The target is the PTS EIIB type-3 domain of the lactose-specific PTS system EIICB component from Lacticaseibacillus casei.

Target sequence: EVDVLVLCAGGGTSGILANALNKLSKERGLKLSAAARAYGQDMDLIKDMNMVILAPQMESMKGNLKKITDKYGVKLVTTTGRQYIELTNNGDMALDFVESNL

Starting nanobody, numbered sequentially along the chain: QLQLQESGPGLVKPSETLSLTCTVSGGSIRSSGVYWGWIRQPPGKGLEWIGHIYYTGSANYEPSLENRVTISVDTSKNQFSLKLSSVTAADTAVYYCARRLFLRGIDHRGQGTLVTVSS

Co-folded model of the target and the binder:
């Protein structure tokens, strides 16, 4: 199973992305689970993840997060603003994004 | 045994549409957990992903090809297809259809069919 964490600044779009990944994973029998958190919220969860997707508003935190994700062997993937919007609106693209960055 | 077989014209004129069909036998195209895809290998180059489709009709494509490519599925015929419009010599390649498992890659592939774009 692949566990993905979407980290955002507190907006609703990270929840949309996580929900889309979970919905399609369940519908298609894929072994993937996603959660969404605001940066700073429940950050101990990172150690249990395979991947962290960083929302574009959180770019300034990339350096700090990379230290944590490297420590636990977790993939840290950043997104551009346009890319992030596309992922929230297209679950098929979101699934492909996760697969291609592992 | 699951088998995939490409069919379609081997010669296409520049600016026309390349059209291929993949026939799936020995298994159902209506399968959860898998995607039906097209890849190609231009002469002297590596394999290039074109796109894939889930059997319900949801497709995703290589961004550089997105405006020229359509992948479709016909579950009643156990087939899926590729259309690539406005072809040039750069589209000359061996084209393969394939079944992909999520996160595990291609587990079955057709033998490939050469499509040459030439006047």
């Amino acid at each position: 199973e692949v566990d993905v964490l979407v980290l955002c600044a507190g907006g609703g779009t990270s929840g949309i992305l996580a929900n889309a990944l979970n919905k399609l994973s369940k519908e298609r029998g894929l072994k993937l689970s996603a959660a969404a958190r605001a940066y700073g919220q429940d950050m101990d969860l990172i150690k249990d993840m395979n991947m962290v997707i960083l929302a574009p508003q959180m770019e300034s935190m990339k350096g700090n997060l990379k230290k944590i994700t490297d420590k636990y062997g977790v993939k840290l993937v950043t997104t551009t603003g346009r890319q992030y919007i596309e992922l929230t609106n297209n679950g098929d693209m979101a699934l492909d994004f996760v697969e291609s960055n592992l | 045994q699951l088998q995939l077989q490409e069919s379609g014209p081997g010669l296409v004129k520049p600016s026309e549409t390349l059209s291929l069909t993949c026939t799936v036998s020995g298994g159902s195209i209506r399968s959860s957990g898998v995607y039906w895809g097209w890849i190609r290998q231009p002469p002297g180059k590596g394999l290039e992903w074109i796109g894939h489709i889930y059997y319900t009709g949801s497709a995703n494509y290589e961004p550089s090809l997105e405006n020229r490519v359509t992948i479709s599925v016909d579950t009643s015929k156990n087939q899926f297809s590729l259309k690539l419009s406005s072809v040039t010599a750069a589209d000359t390649a061996v084209y393969y259809c394939a079944r992909r498992l999520f996160l595990r890659g291609i587990d079955h592939r057709g033998q490939g069919t050469l499509v040459t774009v030439s006047s």

The structures and binding effects described here may be plausible, but all are computed rather than measured.

The edit S32→G, in the binder's CDR1, is predicted to leave the hold on the target about as it is in the parent, the best design so far. Serine only grazes target R28, and glycine does the same, so the serine side chain seems to add little here. The starting design remains the parent.

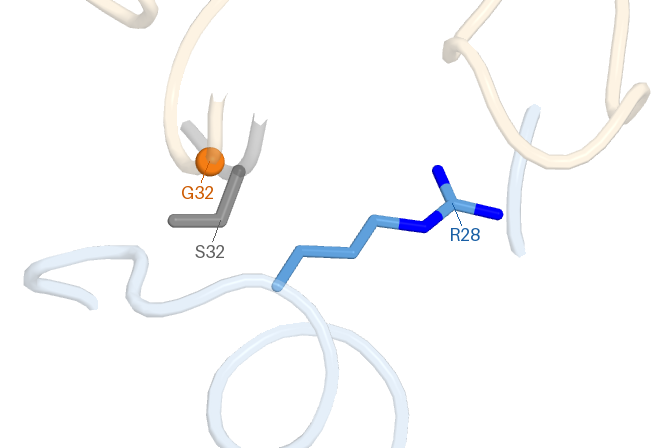
Binder edit S32→G beside target R28, with the old side chain in gray, the new one in orange and target residues in blue. Each close-up shows one of several predicted models, with close polar atoms joined by dashes; only those that persist from model to model count as bonds in the text.

Compared with the parent, the N60→R variant is predicted to be the stronger binder. In CDR2, asparagine lies against target helix residues M93 and D96 and hydrogen-bonds to D96. Arginine lies against target D92 and D96 and forms a salt bridge with D96. A long, positive side chain suits this acidic patch, apparently enough to outweigh the loss of binder H52's hydrogen bond to D96. The edit is carried forward.

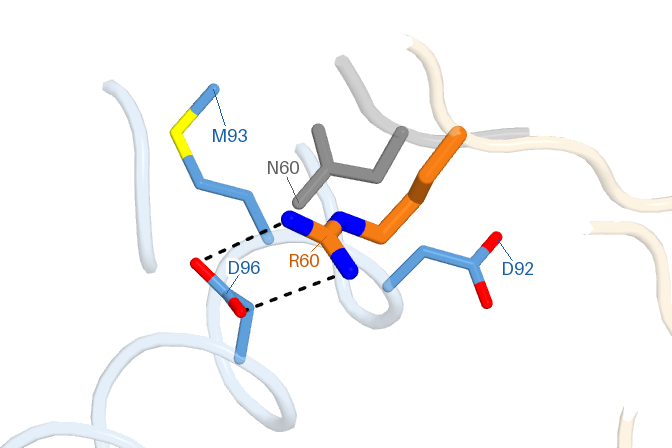
Binder edit N60→R with target D92, M93 and D96.

The F102→L variant looks, in the prediction, like a far worse binder than the parent. This CDR3 phenylalanine nestles against target L30, L32, L95 and E99, a largely hydrophobic surface. With leucine, the binder cannot be placed reliably, so there are no new contacts to interpret. Hydrophobic character alone seems insufficient without the broad, flat ring. F102 stays.

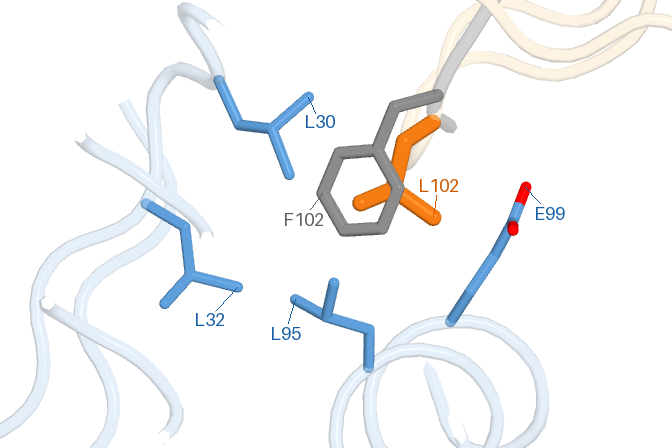
Binder edit F102→L with target L30, L32, L95 and E99.

The L103→N edit in CDR3 seems to do little to predicted binding. Leucine touches target V2 and E99, and its backbone hydrogen-bonds to E99. Asparagine keeps the V2 contact and the backbone bond, though its packing against E99 is gone, as is that of binder F102 against target L95. A bond made by the backbone can survive a side-chain swap, which may explain the tolerance. The parent keeps L103.

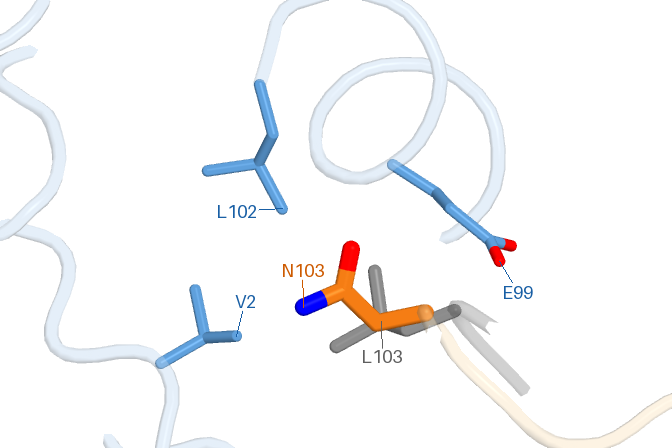
Binder edit L103→N with target V2, E99 and L102.

Introduced into the binder's CDR1, R30→S gives a predicted affinity that is essentially conserved. Neither arginine nor serine makes a lasting contact with the target, so the edit has no evident interaction to disturb. It is not adopted.

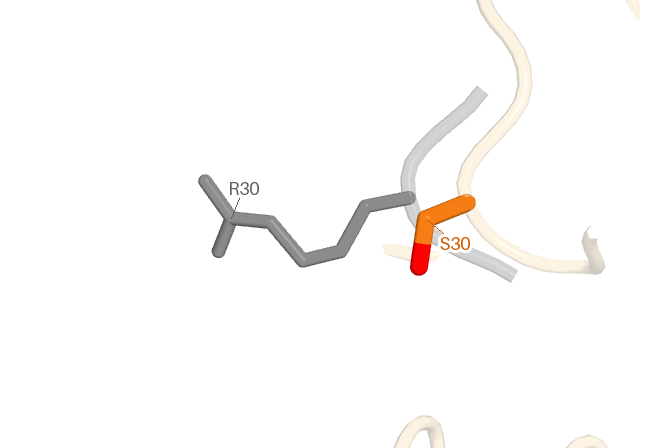
Binder edit R30→S, with no target residue near enough to be drawn.

Against this target, the Y54→W variant is expected to bind about as well as the parent. Both aromatic rings rest on target R28 from CDR2, a common pairing with arginine. Elsewhere, hydrogen bonds appear from binder S32 to the target R28 backbone and from binder H52 to target D96, while binder S58 switches its hydrogen bond from target R28 to D92. These shifts bring no net benefit, and Y54 stays.

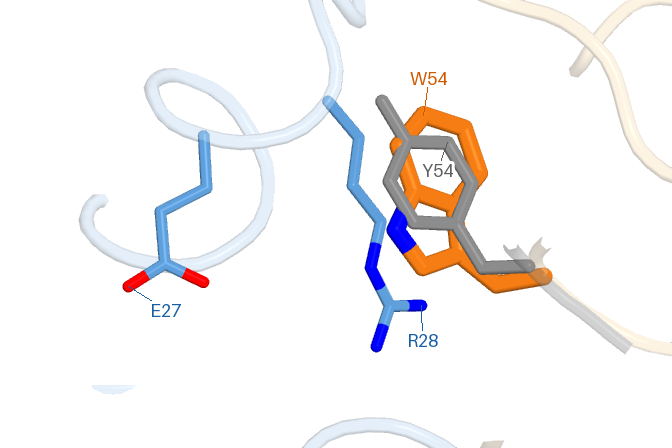
Binder edit Y54→W with target E27 and R28.

G33→Y leaves the binder's modelled hold on the target far looser than the parent's. This CDR1 glycine makes a backbone-to-backbone hydrogen bond with target R28, whereas the tyrosine variant has no dependable bound arrangement. Such a bond requires the main chains to approach closely, and a bulky ring plausibly prevents that. G33 is retained.

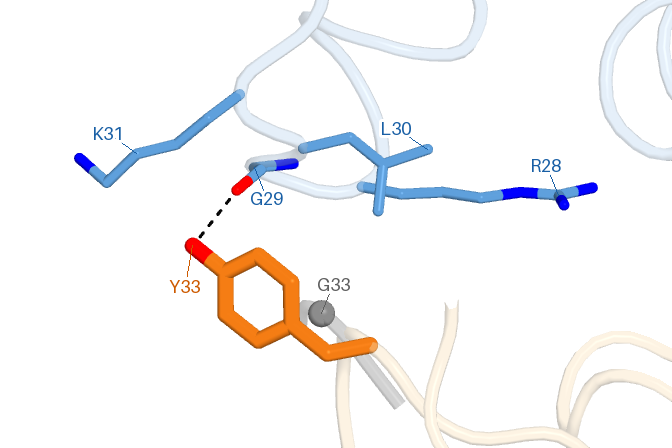
Binder edit G33→Y with target R28, G29, L30 and K31.

Next to the parent, the F102→K variant is predicted to be much the weaker binder. The ring that covers target L30, L32, L95 and E99 gives way to a flexible, charged chain, and no trustworthy complex emerges. Lysine could in principle pair with E99, but its charge is probably a poor match for the surrounding leucines. The parent is unchanged.

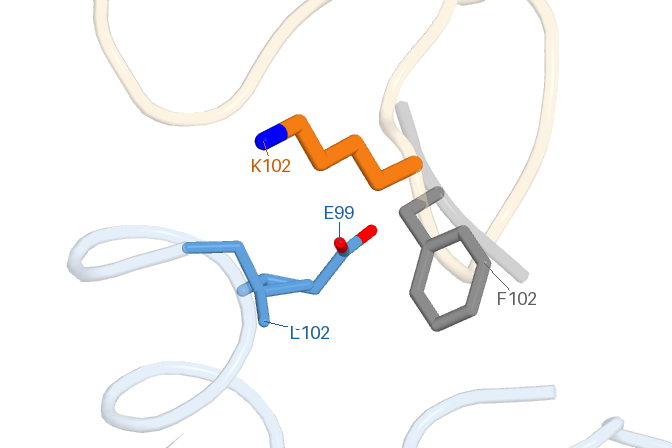
Binder edit F102→K with target E99 and L102, the old binder superimposed on the new pose.

As modelled, the S58→P variant looks like a better binder than the parent. In CDR2, serine hydrogen-bonds to target R28. Proline gives up that bond and settles against target D92, and binder H52 regains its hydrogen bond to target D96. Proline also restricts the backbone, so it may hold the loop in a shape that fits the target helix. This variant becomes the parent, carrying P58 and R60.

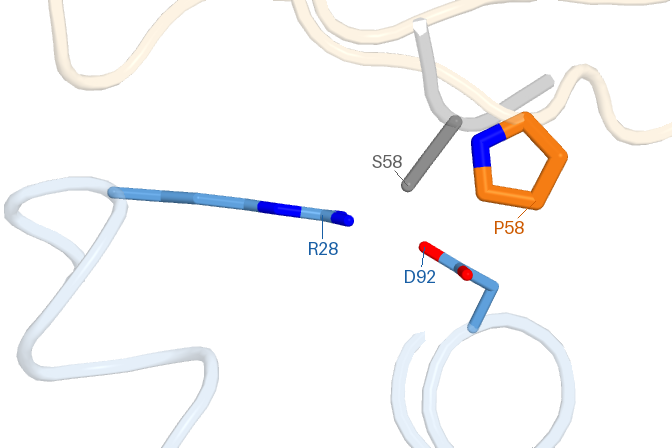
Binder edit S58→P with target R28 and D92.

The R100→K edit in CDR3 seems to help predicted binding. Arginine and lysine both form a salt bridge with target E99, so the local contacts do not explain the gain. Over in CDR2, the backbone of binder G57 acquires a hydrogen bond to target R28, which suggests that the slimmer lysine lets the binder sit a little differently. K100 joins the parent.

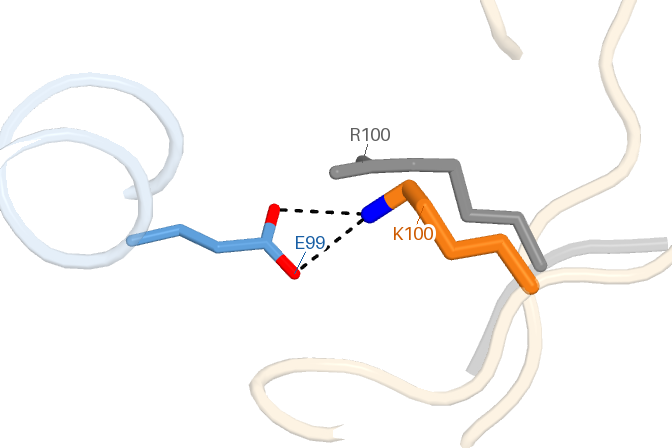
Binder edit R100→K with target E99.

Placed in the binder's CDR2, Y54→D gives a computed affinity that is severely compromised. Tyrosine lies against target R28, and with aspartate the binder's position on the target becomes uncertain. An acid might seem a natural partner for arginine, but since tryptophan is tolerated and aspartate is not, the position appears to need a broad aromatic face. The edit is dropped.

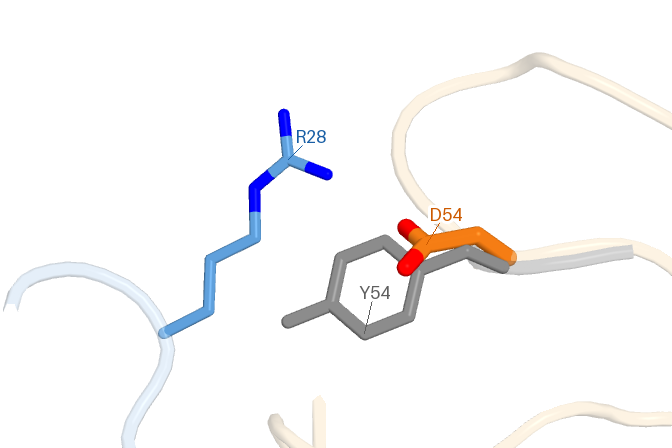
Binder edit Y54→D with target R28, the old binder superimposed on the new pose.

For this target, the S32→F variant is predicted to be a much worse binder than the parent. Where serine only brushes target R28, phenylalanine spreads across E27, R28 and G29. However, binder G57 loses its backbone bond to target R28, and binder P58 comes away from target D92. Given that glycine is tolerated here, the likely problem is bulk in CDR1 pushing CDR2 out of place. S32 stays.

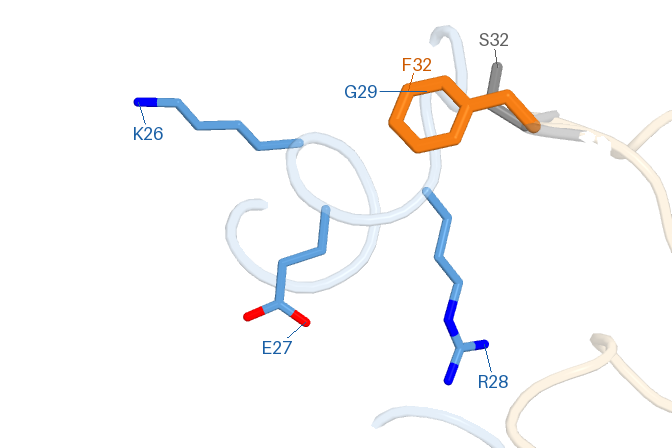
Binder edit S32→F with target K26, E27, R28 and G29.

F102→H is expected to leave the binder's grip much looser than the parent's. Phenylalanine's contacts with target L30, L32, L95 and E99 give way to a complex too uncertain to read. Histidine keeps a ring, but a smaller and more polar one, which probably suits the leucine patch poorly. The parent keeps F102.

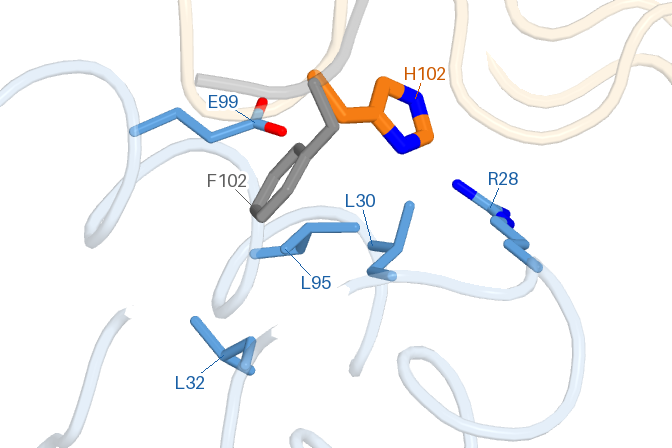
Binder edit F102→H with target R28, L30, L32, L95 and E99.

Relative to the parent, the R60→N variant, which restores the starting residue, is computed to be the weaker binder by far. In this parent, arginine touches target D92, M93 and D96 and forms a salt bridge with D96. Asparagine still touches D96 and hydrogen-bonds to it and to the D92 backbone. Binder L103 gains a contact with target L102, while binder G57 loses its bond to target R28. Having now run in both directions, the swap suggests that neutral hydrogen bonds cannot replace arginine's charge and reach. R60 is retained.

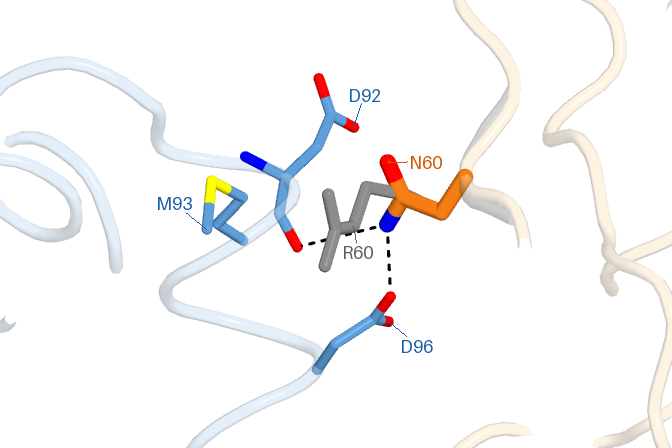
Binder edit R60→N with target D92, M93 and D96.

In the model, the Y35→E variant looks like a far poorer binder than the parent. The CDR1 tyrosine hydrogen-bonds to target R28. Glutamate makes a salt bridge there instead, but it also brings negative charge close to target D96 and E99, and that repulsion probably outweighs the new pairing. Binder G57 also loses its bond to target R28, while binder L103 picks up target L102. Y35 stays.

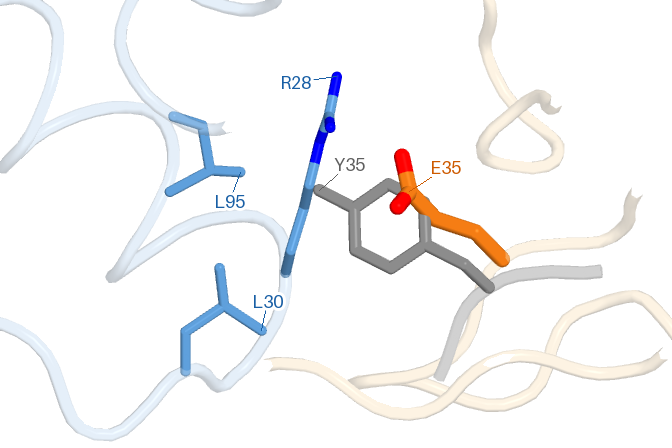
Binder edit Y35→E with target R28, L30 and L95.

The F102→V edit seems to hurt predicted binding badly. Valine still reaches target L30 and L95, but not L32 or E99. The losses spread: binder Y35 and G57 no longer hydrogen-bond to target R28, and binder L103 leaves target V2. Taken with the leucine, lysine and histidine variants, this suggests that the site needs a side chain that is both large and nonpolar, and that filling it steadies the rest of the interface. The edit is discarded.

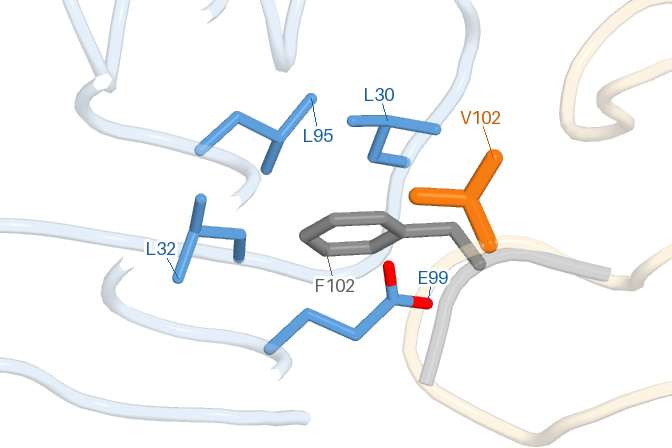
Binder edit F102→V with target L30, L32, L95 and E99.

Built into the binder's CDR3, K100→G gives a predicted affinity that is sharply reduced. Glycine has no side chain to replace lysine's salt bridge with target E99, and the variant finds no convincing way to sit on the target. Since arginine and lysine both make that bridge, lost charge is a likely cause, though extra loop flexibility could contribute. K100 remains.

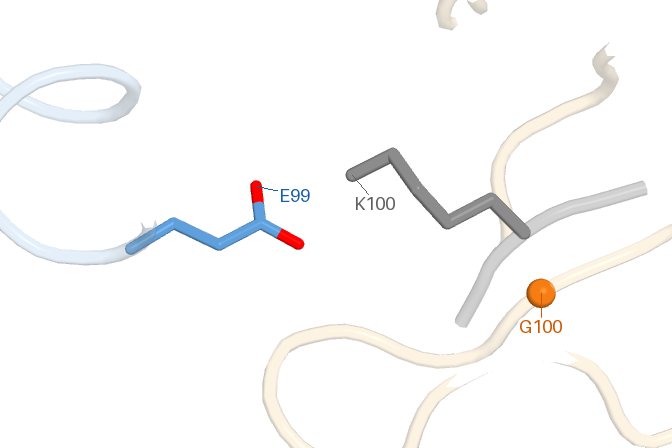
Binder edit K100→G with target E99.

Toward this target, the L101→P variant is predicted to be a slightly better binder than the parent. Both residues only skim target E99, so direct contact does not explain the difference. Proline may stiffen CDR3 between binder K100 and F102, and in CDR1, binder S32 gains a hydrogen bond to the backbone of target R28. The edit is carried forward.

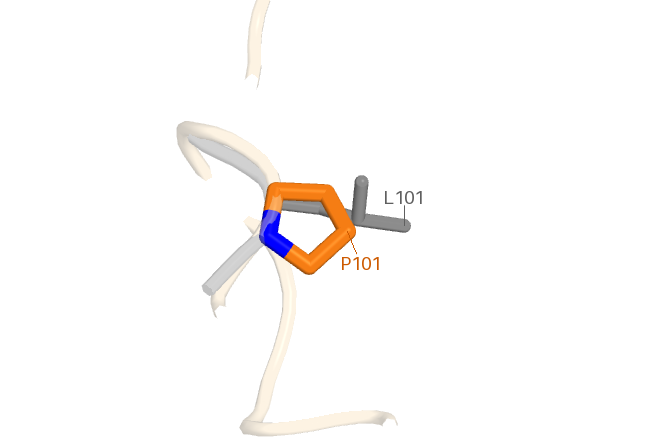
Binder edit L101→P, with no target residue near enough to be drawn.

The best design overall combines S58→P, N60→R, R100→K and L101→P. It is predicted to bind far better than the starting nanobody, and its interface is modelled with confidence.

Final sequence: QLQLQESGPGLVKPSETLSLTCTVSGGSIRSSGVYWGWIRQPPGKGLEWIGHIYYTGPARYEPSLENRVTISVDTSKNQFSLKLSSVTAADTAVYYCARKPFLRGIDHRGQGTLVTVSS

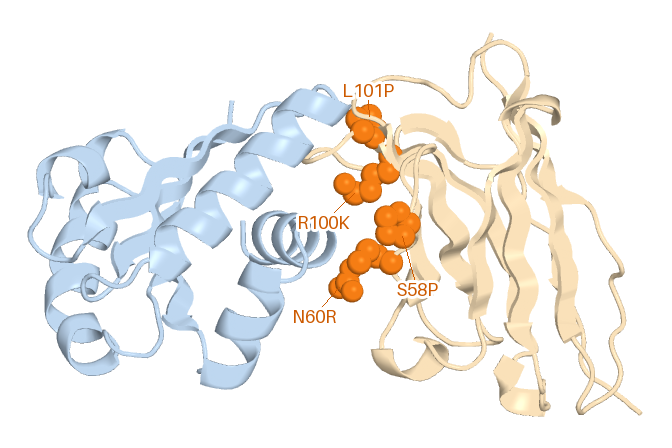
The whole final complex, with the target in pale blue, the binder in pale orange and the side chains that differ from the start as orange spheres.

The predictions favor a binder that covers the target's leucine patch, meets its acidic helix with positive charge, and fits closely around its R28. The patch formed by target L30, L32 and L95 is best served by phenylalanine at binder position 102, where every smaller or more polar replacement tried does far worse. Along the helix, the preferred partners are arginine at binder position 60 for target D96 and lysine, ahead of arginine, at binder position 100 for target E99. Binder H52 and the backbone of binder L103 add hydrogen bonds to those same acids.

Around target R28, the predictions favor a small residue at binder position 32, glycine at 33, tyrosine at 35, and tyrosine or tryptophan at 54. Proline helps at binder position 58 and slightly at 101, perhaps by steadying the loops, while binder positions 30 and 103 tolerate the polar replacements tried. The edits to avoid in the binder are those that add bulk at 32 or 33, remove the positive charge at 60 or 100, or put an acid at 35 or 54, even though target R28 lies within reach.